# A nanobody against a Maritimibacter monooxygenase

Our target is an antibiotic biosynthesis monooxygenase from Maritimibacter, or possibly one domain of it: MYKFIITIDCVPGGREKILARAPVAQAATRAEAGCLQYDFFACTDKPERLVFVETWQDRAAHDFHMEQGHTKDFIAFHEQFHDRLVFETVQPATDQ

Our starting binder is a nanobody of 112 residues: EVQLVESGGGLVQAGGSLRLSCVASGITLGNNSLAWYRQPPGNERDWVATILLRVGVYADSVKGRFTVSRDNAKNTLYLQMNSLEPEDTATYYCWDSYHRIWGQGTLVTVSS

Co-folded model of the target and the binder:
Amino acid sequence: MYKFIITIDCVPGGREKILARAPVAQAATRAEAGCLQYDFFACTDKPERLVFVETWQDRAAHDFHMEQGHTKDFIAFHEQFHDRLVFETVQPATDQ
Amino acid sequence: EVQLVESGGGLVQAGGSLRLSCVASGITLGNNSLAWYRQPPGNERDWVATILLRVGVYADSVKGRFTVSRDNAKNTLYLQMNSLEPEDTATYYCWDSYHRIWGQGTLVTVSS
Repeated sequence: MYKFIITIDCVPGGREKILARAPVAQAATRAEAGCLQYDFFACTDKPERLVFVETWQDRAAHDFHMEQGHTKDFIAFHEQFHDRLVFETVQPATDQ
Repeated sequence: EVQLVESGGGLVQAGGSLRLSCVASGITLGNNSLAWYRQPPGNERDWVATILLRVGVYADSVKGRFTVSRDNAKNTLYLQMNSLEPEDTATYYCWDSYHRIWGQGTLVTVSS
């Protein structure tokens, strides 16, 4: 399992523009065989903050996703609207 | 201290090529979203290219001519610029969106 959290702090008005594209991005991404989760969340009290949560079956599924035309188009689109982007790999807690 | 330092700018004739480098210190460039911007003389700073992980995306004005890449072993972001045009004349900046840090810029001048 291969999981990411992406936090974007948008320029003013940018979150609404990104979220307007979100249904199209979710539909295309969730159609990929290795996609387990592709969800967008709006922060309730920071009007320009949004979070993606992505879960992939394995690294190969995510590598395939990153090469798709729809993925590249969406990255190019939202680059215009973010003031800060934080990309975090999530790992399960371990007993060790 | 976290720094981004660009290099590789200079004077080049139209049709020529340059490779810009942006070396980071004090951070690892791993998963950060990294970008190139440019500021033409007397104009605002414009987005040029972004790399996220290993995938590059580009402004329409540079697609097919410019390539962004990253070498994690050297902690360096690159911009390969081919088929340069006078309209590409600008100061080029690298940008780390995670740390919100700009480099100091490197000047590219393309003569006709």

Residues are numbered sequentially along each chain, not by an antibody scheme. The structures are computed, so every effect on binding is a prediction rather than a measurement.

## The site

The target presents a helical surface, running from R59 to E79, beside a strand that runs from D83 to F87. H82 sits in the connecting loop, and D9 lies on another strand.

The nanobody's CDR2 covers the target's M66, K72, I75, A76 and F87, and reaches D63. Its framework meets A76 and E79, CDR1 touches L85, and CDR3 lies along the strand. In each round we change the binder and compare it with the baseline, the best design so far.

## Around the binding loops

Round one is S97→F in CDR3, and predicted affinity falls sharply. The serine only grazes the target from H82 through L85. With phenylalanine, no reliable complex emerges, so we have no new contacts to inspect. A rigid, nonpolar ring may fit poorly in this largely polar corner.

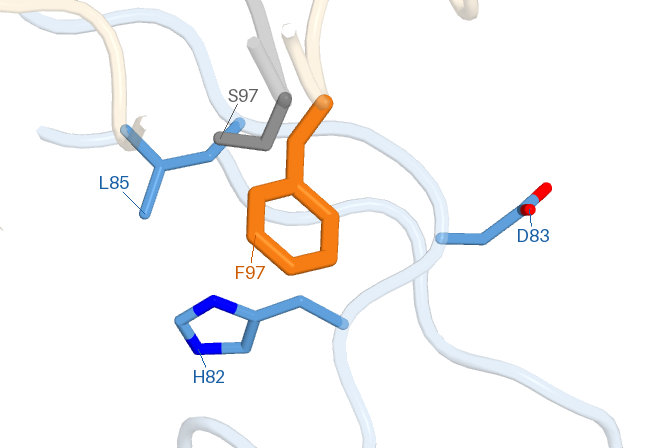
S97→F near the target's H82, D83 and L85, with the old side chain in gray, the new one in orange and target residues in blue. Dashes in these pictures mark polar contacts in a single prediction; the text follows the consensus of the predictions, so the two can differ.

Round two, S33→L/L52→F, makes predicted binding much weaker. In the baseline, S33 of CDR1 rests against the target's L85, and L52 of CDR2 against M66 and F87. Both replacements add bulk, and the variant cannot be placed with confidence. Crowding is plausible, but we cannot say which change is responsible.

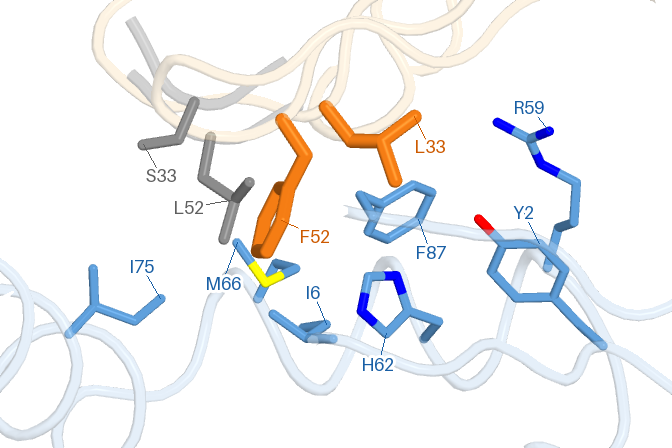
S33→L/L52→F, with the target's H62, M66, I75 and F87 among the residues drawn.

In round three, R54→G in CDR2 makes for a worse binder in the model. The arginine forms a salt bridge with the target's D63. Glycine gives up that charge and loosens the backbone, either of which could explain why the binding mode becomes uncertain.

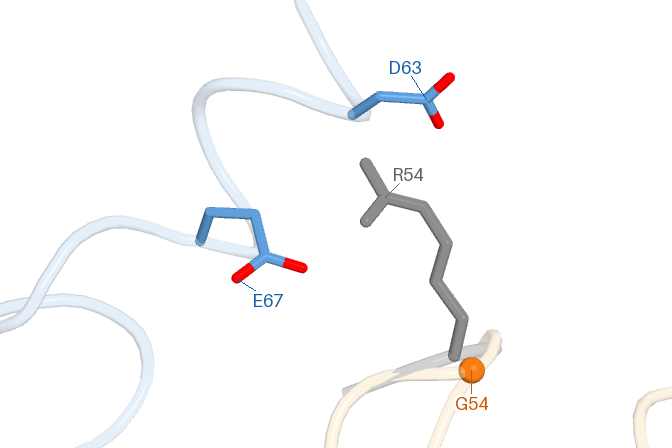
R54→G beside the target's D63 and E67.

Given A35→F in round four, we would expect greatly diminished binding. This CDR1 alanine just brushes the target's E79, and the phenylalanine variant finds no convincing position. The binder's Y37 and T50 already hydrogen-bond to that glutamate, so a large ring may intrude on their arrangement.

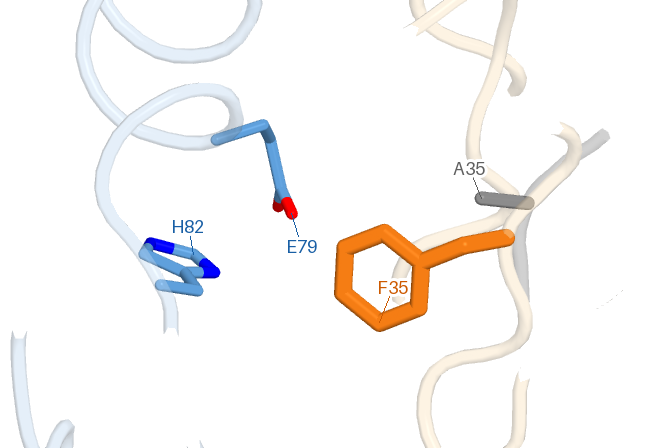
A35→F near the target's E79 and H82.

Round five brings S97→G, and the affinity prediction is far down. The serine's light contact with the target's H82 to L85 gives way to an unresolved complex. Glycine cannot crowd anything, so bulk is not the whole story here. Perhaps the loop needs a side chain that steadies it or offers a polar group.

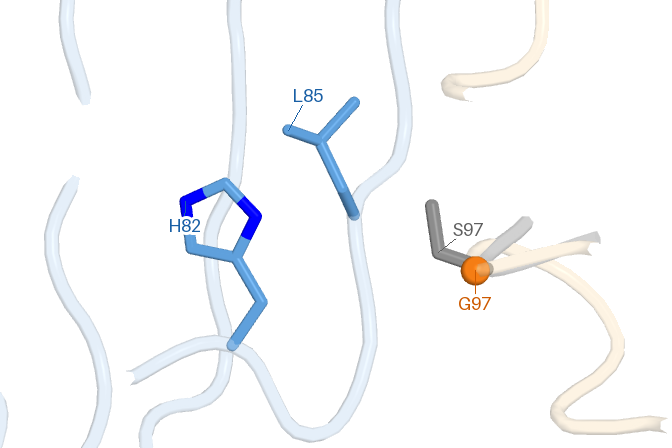
S97→G beside the target's H82 and L85.

In round six, L53→S/R100→K is predicted to make binding much weaker. L53 in CDR2 leans on the target's F87, while R100 in CDR3 pairs with D83 and lies against R84. Serine sheds hydrophobic surface, and lysine keeps the charge but loses arginine's broad hydrogen-bonding tip. With no trustworthy pose, we cannot separate the effects.

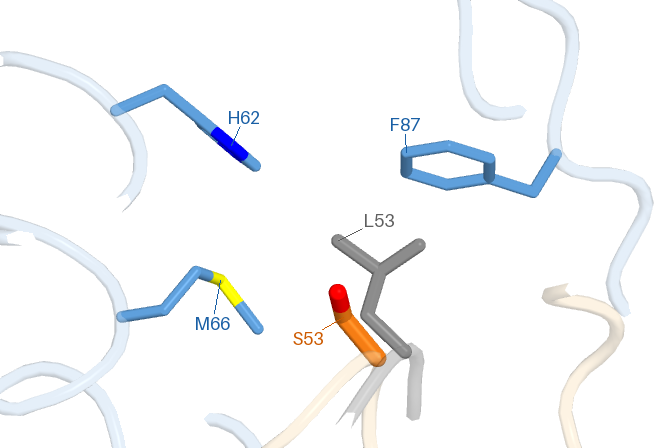
L53→S, laid onto the earlier design's pose, near the target's H62, M66 and F87.

Round seven, L52→K, makes for a far worse binder by prediction. The leucine sits against the target's M66 and F87, and with lysine the model settles on no clear arrangement. The likely cost is burying a charge among nonpolar side chains. Our baseline is still the starting design.

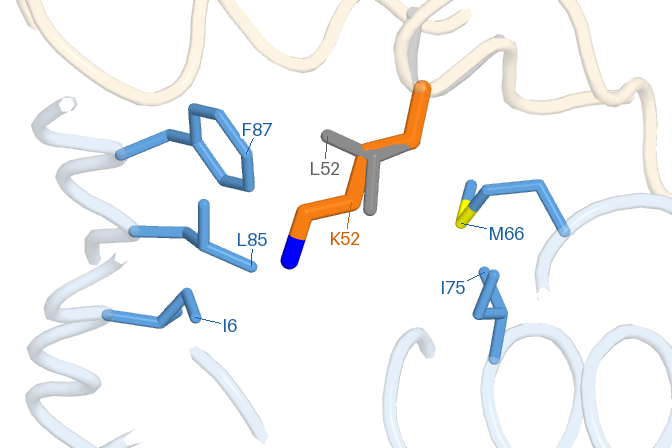
L52→K, laid onto the earlier design's pose, among the target's I6, M66, I75, L85 and F87.

## CDR3 and the turn into the strand

Given S97→K/Y98→N in round eight, the model expects improved binding. Where serine hardly reached the target, K97 forms a salt bridge with E79 and hydrogen-bonds to the backbone of E79 and H82, as well as to H82 itself. It also lies along H82, D83 and R84, and its backbone pairs with that of L85. Lysine seems to have both the reach and the charge for this helix end.

N98 keeps the tyrosine's contact with the target's V86, though the backbone hydrogen bond to R84 is absent from this model. The new contacts point to the lysine, but the changes arrive together, so the credit is shared. Both enter the baseline.

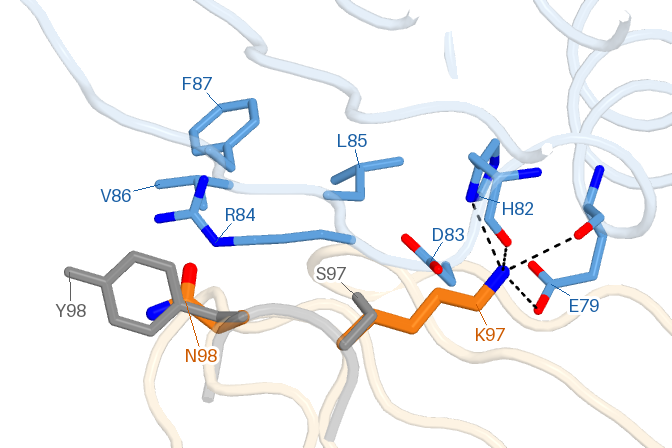
S97→K/Y98→N along the target's E79 and H82 through F87.

With W95→A in round nine, predicted affinity goes up. The tryptophan, at the base of CDR3, presses on the target's D83, whereas alanine makes no lasting contact. The binder's K97 also loses its touch on R84 and its bond to the E79 backbone. These losses do not explain the gain, though a smaller residue might let the loop settle more comfortably. We carry A95 forward.

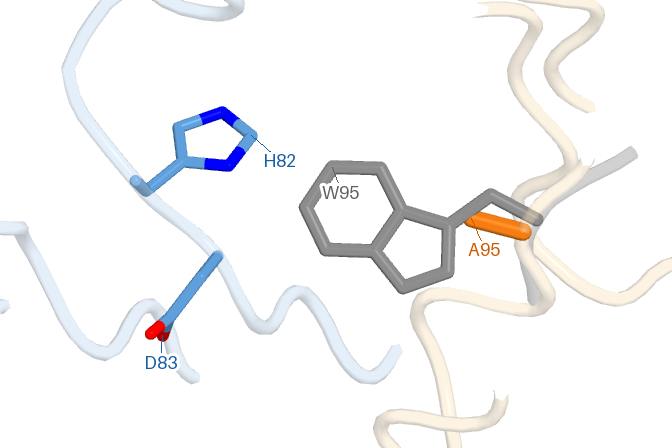
W95→A near the target's H82 and D83.

Round ten, K97→A, makes binding much weaker in the prediction. Alanine can supply neither the salt bridge to the target's E79 nor the side-chain hydrogen bonds around H82, and the complex loses its definition. Because nothing else changes, we now have direct support for the lysine's importance in this baseline.

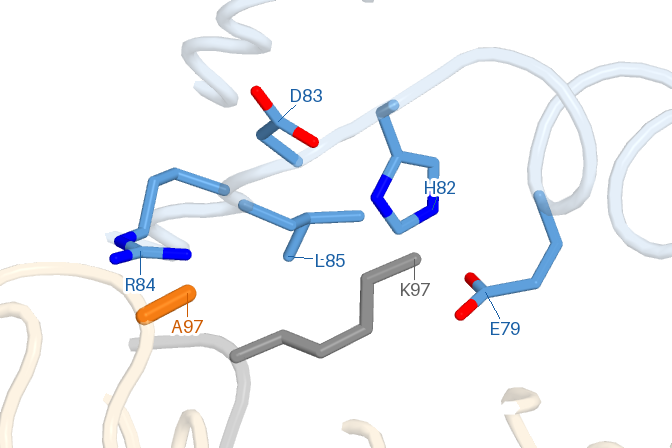
K97→A facing the target's E79 and H82 through L85.

In round eleven, K97→N makes for a much worse predicted binder. Asparagine can donate hydrogen bonds, but it is shorter and neutral, and no dependable pose appears. Polarity alone apparently cannot replace a charged group that reaches the target's E79 and H82.

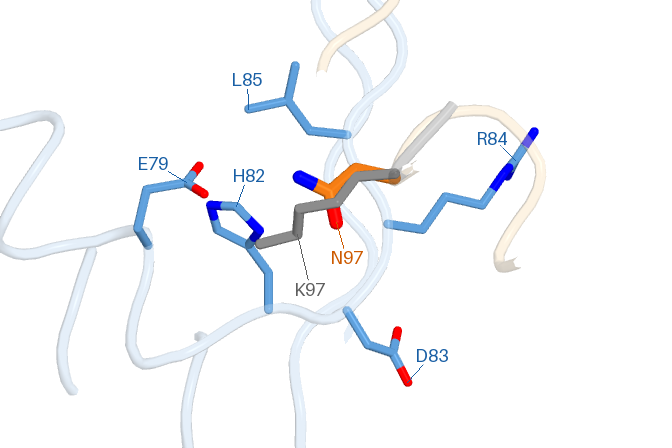
K97→N, laid onto the earlier design's pose, beside the target's E79 and H82 through L85.

## The hydrophobic patch and the strand

Given L53→V in round twelve, we expect diminished binding. Both residues touch the target's F87, so the contacts offer no obvious explanation. Valine is shorter and branches closer to the backbone, and may simply cover the ring less well.

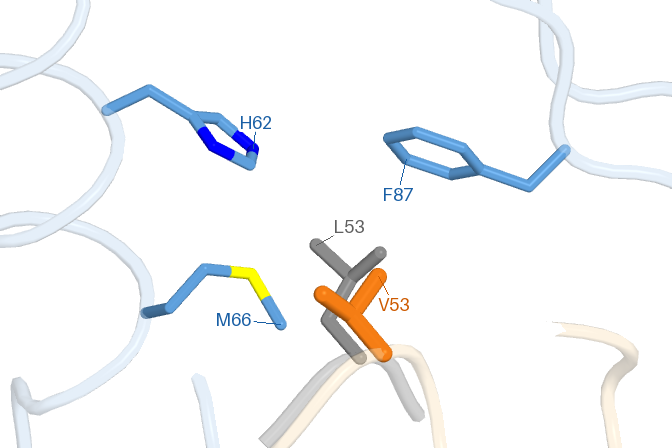
L53→V near the target's H62, M66 and F87.

Round thirteen combines L52→V/K97→G, and computed affinity drops steeply. The binder's L52, here resting on the target's M66, is shortened, and the lysine that engages E79 and H82 disappears. The variant has no well-defined placement. Given the other replacements of K97, that loss could be enough, so we learn little about valine.

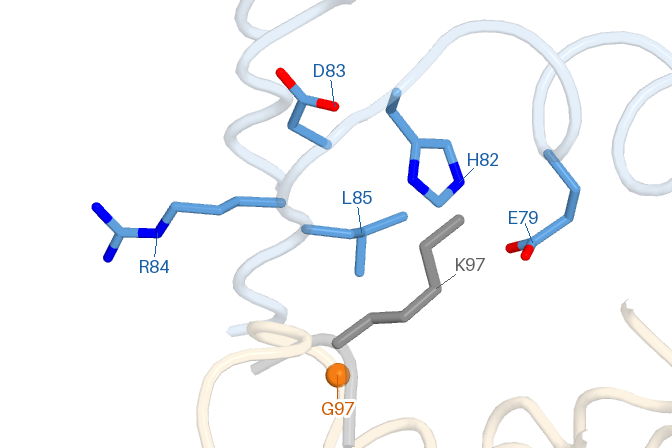
K97→G, one of this round's two changes, beside the target's E79 and H82 through L85.

In round fourteen, R100→N makes modelled binding much weaker. In this baseline the arginine forms salt bridges with the target's D9 and D83, despite lying close to the positive R84. Asparagine retains only a touch on D83. The attraction to the acids seems to outweigh any repulsion from R84.

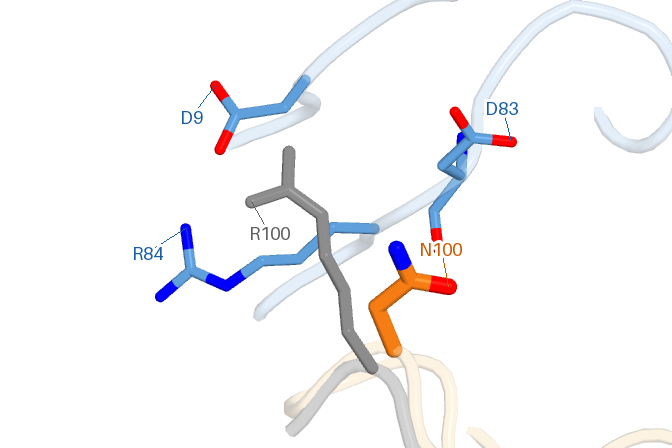
R100→N among the target's D9, D83 and R84.

Round fifteen, L53→E/N98→Q, is predicted to make for a worse binder. E53 still meets the target's F87. Q98 lies on V86 and bonds through its backbone to R84, just as N98 does in the current baseline. The partners are the same, so they do not explain the decline. A charge against F87 is a reasonable suspect, but neither change is tested alone.

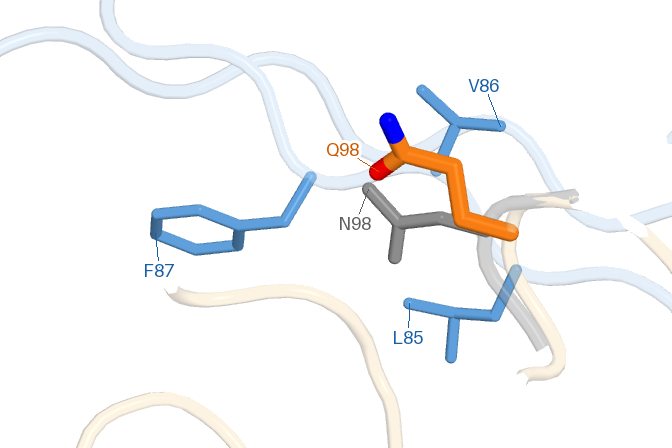
N98→Q, one of this round's two changes, along the target's L85, V86 and F87.

Given L52→I in round sixteen, the model expects reduced binding. Isoleucine keeps the contact with the target's M66 and also reaches I75 and F87, while the binder's K97 no longer lies against H82. Notice that touching more residues need not mean a better fit. The different branching may shift the binder enough to disturb CDR3.

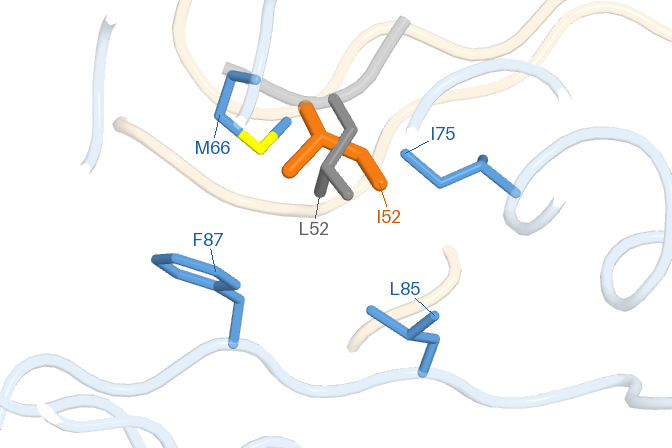
L52→I among the target's M66, I75, L85 and F87.

## CDR1 and the helix around E79

Round seventeen is S33→Y, and predicted affinity rises. Serine meets only the target's L85. Tyrosine spreads across H78, E79, H82 and L85, and hydrogen-bonds to E79. Nearby, the binder's Y37 regains its hydrogen bond to E79 and K97 recovers its bond to that residue's backbone, although T50 no longer presses against it.

A ring with a polar tip seems well matched to this surface of histidines, a leucine and an acid. Y33 joins the baseline.

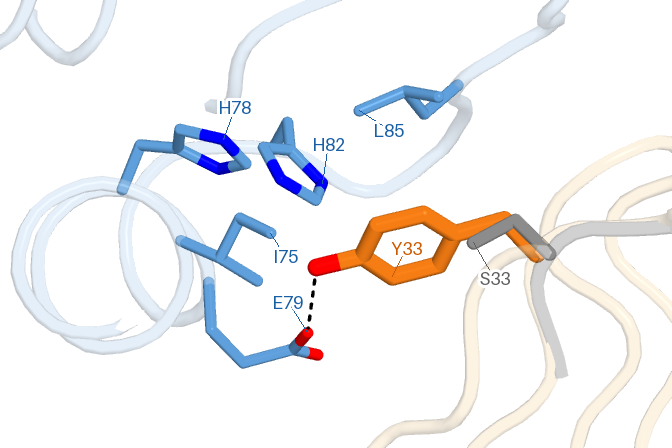
S33→Y beside the target's I75, H78, E79, H82 and L85.

In round eighteen, Y33→K makes predicted binding much weaker. Lysine forms a salt bridge with the target's E79, hydrogen-bonds to H82 and still touches L85, but it leaves H78. Meanwhile, the binder's K97 loses hydrogen bonds to H82 and the E79 backbone, and L52 comes away from F87. The two lysines may be competing for the same partners, so a new salt bridge can come at a net cost.

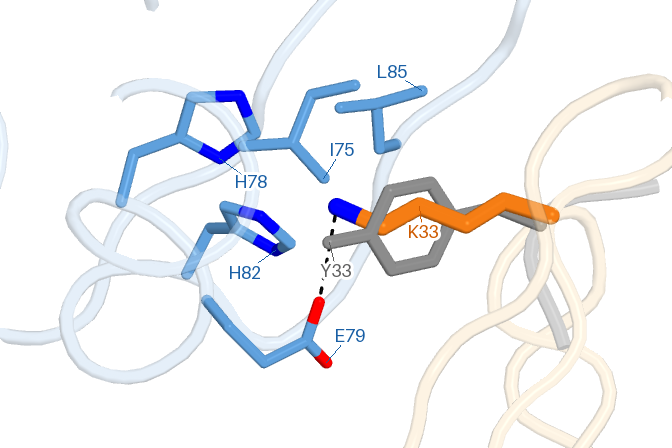
Y33→K beside the target's I75, H78, E79, H82 and L85.

Round nineteen, Y33→F/T50→V, makes for a far worse binder in the model. Each change takes away a hydroxyl that hydrogen-bonds to the target's E79. F33 still lies against E79, H82 and L85, trading H78 for I75, while V50 in CDR2 only skims I75 and E79. The binder's K97 also loses its contact with D83 and hydrogen bonds to H82 and the E79 backbone. The glutamate probably needs polar partners when covered, though we cannot say which hydroxyl matters more.

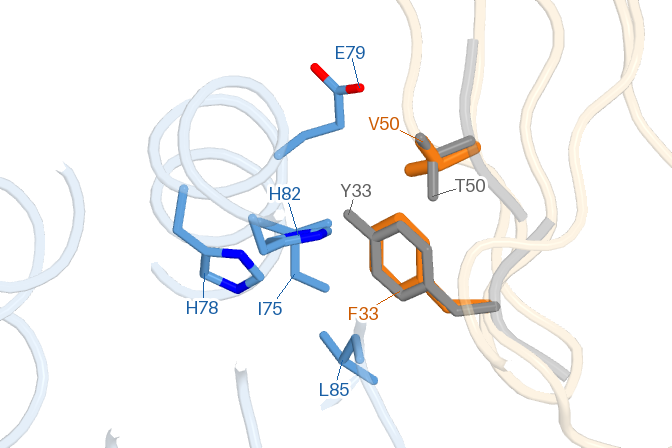
Y33→F/T50→V near the target's I75, H78, E79, H82 and L85.

## What this target wants

The best design overall comes from round seventeen. It carries S33→Y/W95→A/S97→K/Y98→N, has a confidently modelled interface, and is predicted to bind far better than the start.

Here is its sequence: EVQLVESGGGLVQAGGSLRLSCVASGITLGNNYLAWYRQPPGNERDWVATILLRVGVYADSVKGRFTVSRDNAKNTLYLQMNSLEPEDTATYYCADKNHRIWGQGTLVTVSS

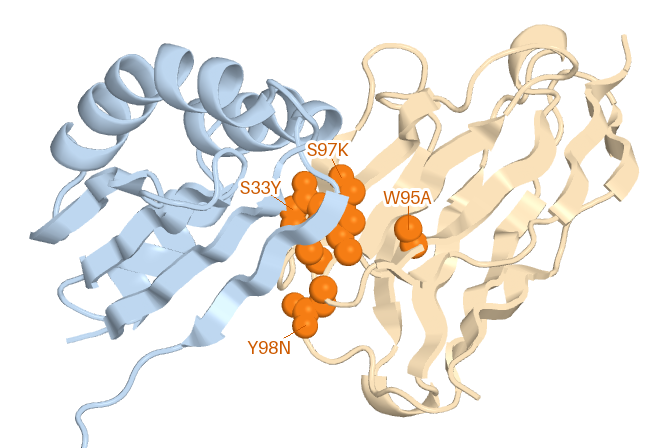
The whole final complex, with the target in pale blue, the binder in pale orange and the side chains that differ from the start as orange spheres.

Above all, the predictions favor a polar network around the target's E79 and H82. The binder supplies a long, positive side chain with K97, an aromatic ring bearing a hydroxyl with Y33, and further hydrogen bonds with Y37 and T50. Short or neutral replacements for K97, a second lysine at 33, and removal of the hydroxyls at 33 and 50 together are all disfavored.

Against the target's M66 and F87, the predictions favor leucines at binder positions 52 and 53. Even isoleucine at 52 or valine at 53 fares worse, and a charge at 52 far worse. The binder's W47, V55 and V57 extend the packing along the helices, although no round tests them.

At the edges, the models favor arginines: R54 for the target's D63, and R100 for D9 and D83. The binder's N98 follows the strand at R84 and V86, but its own contribution is never isolated. Finally, they favor alanine over a bulky aromatic at binder positions 35 and 95, and they warn against choosing a side chain just because it adds contacts, especially if it disturbs K97.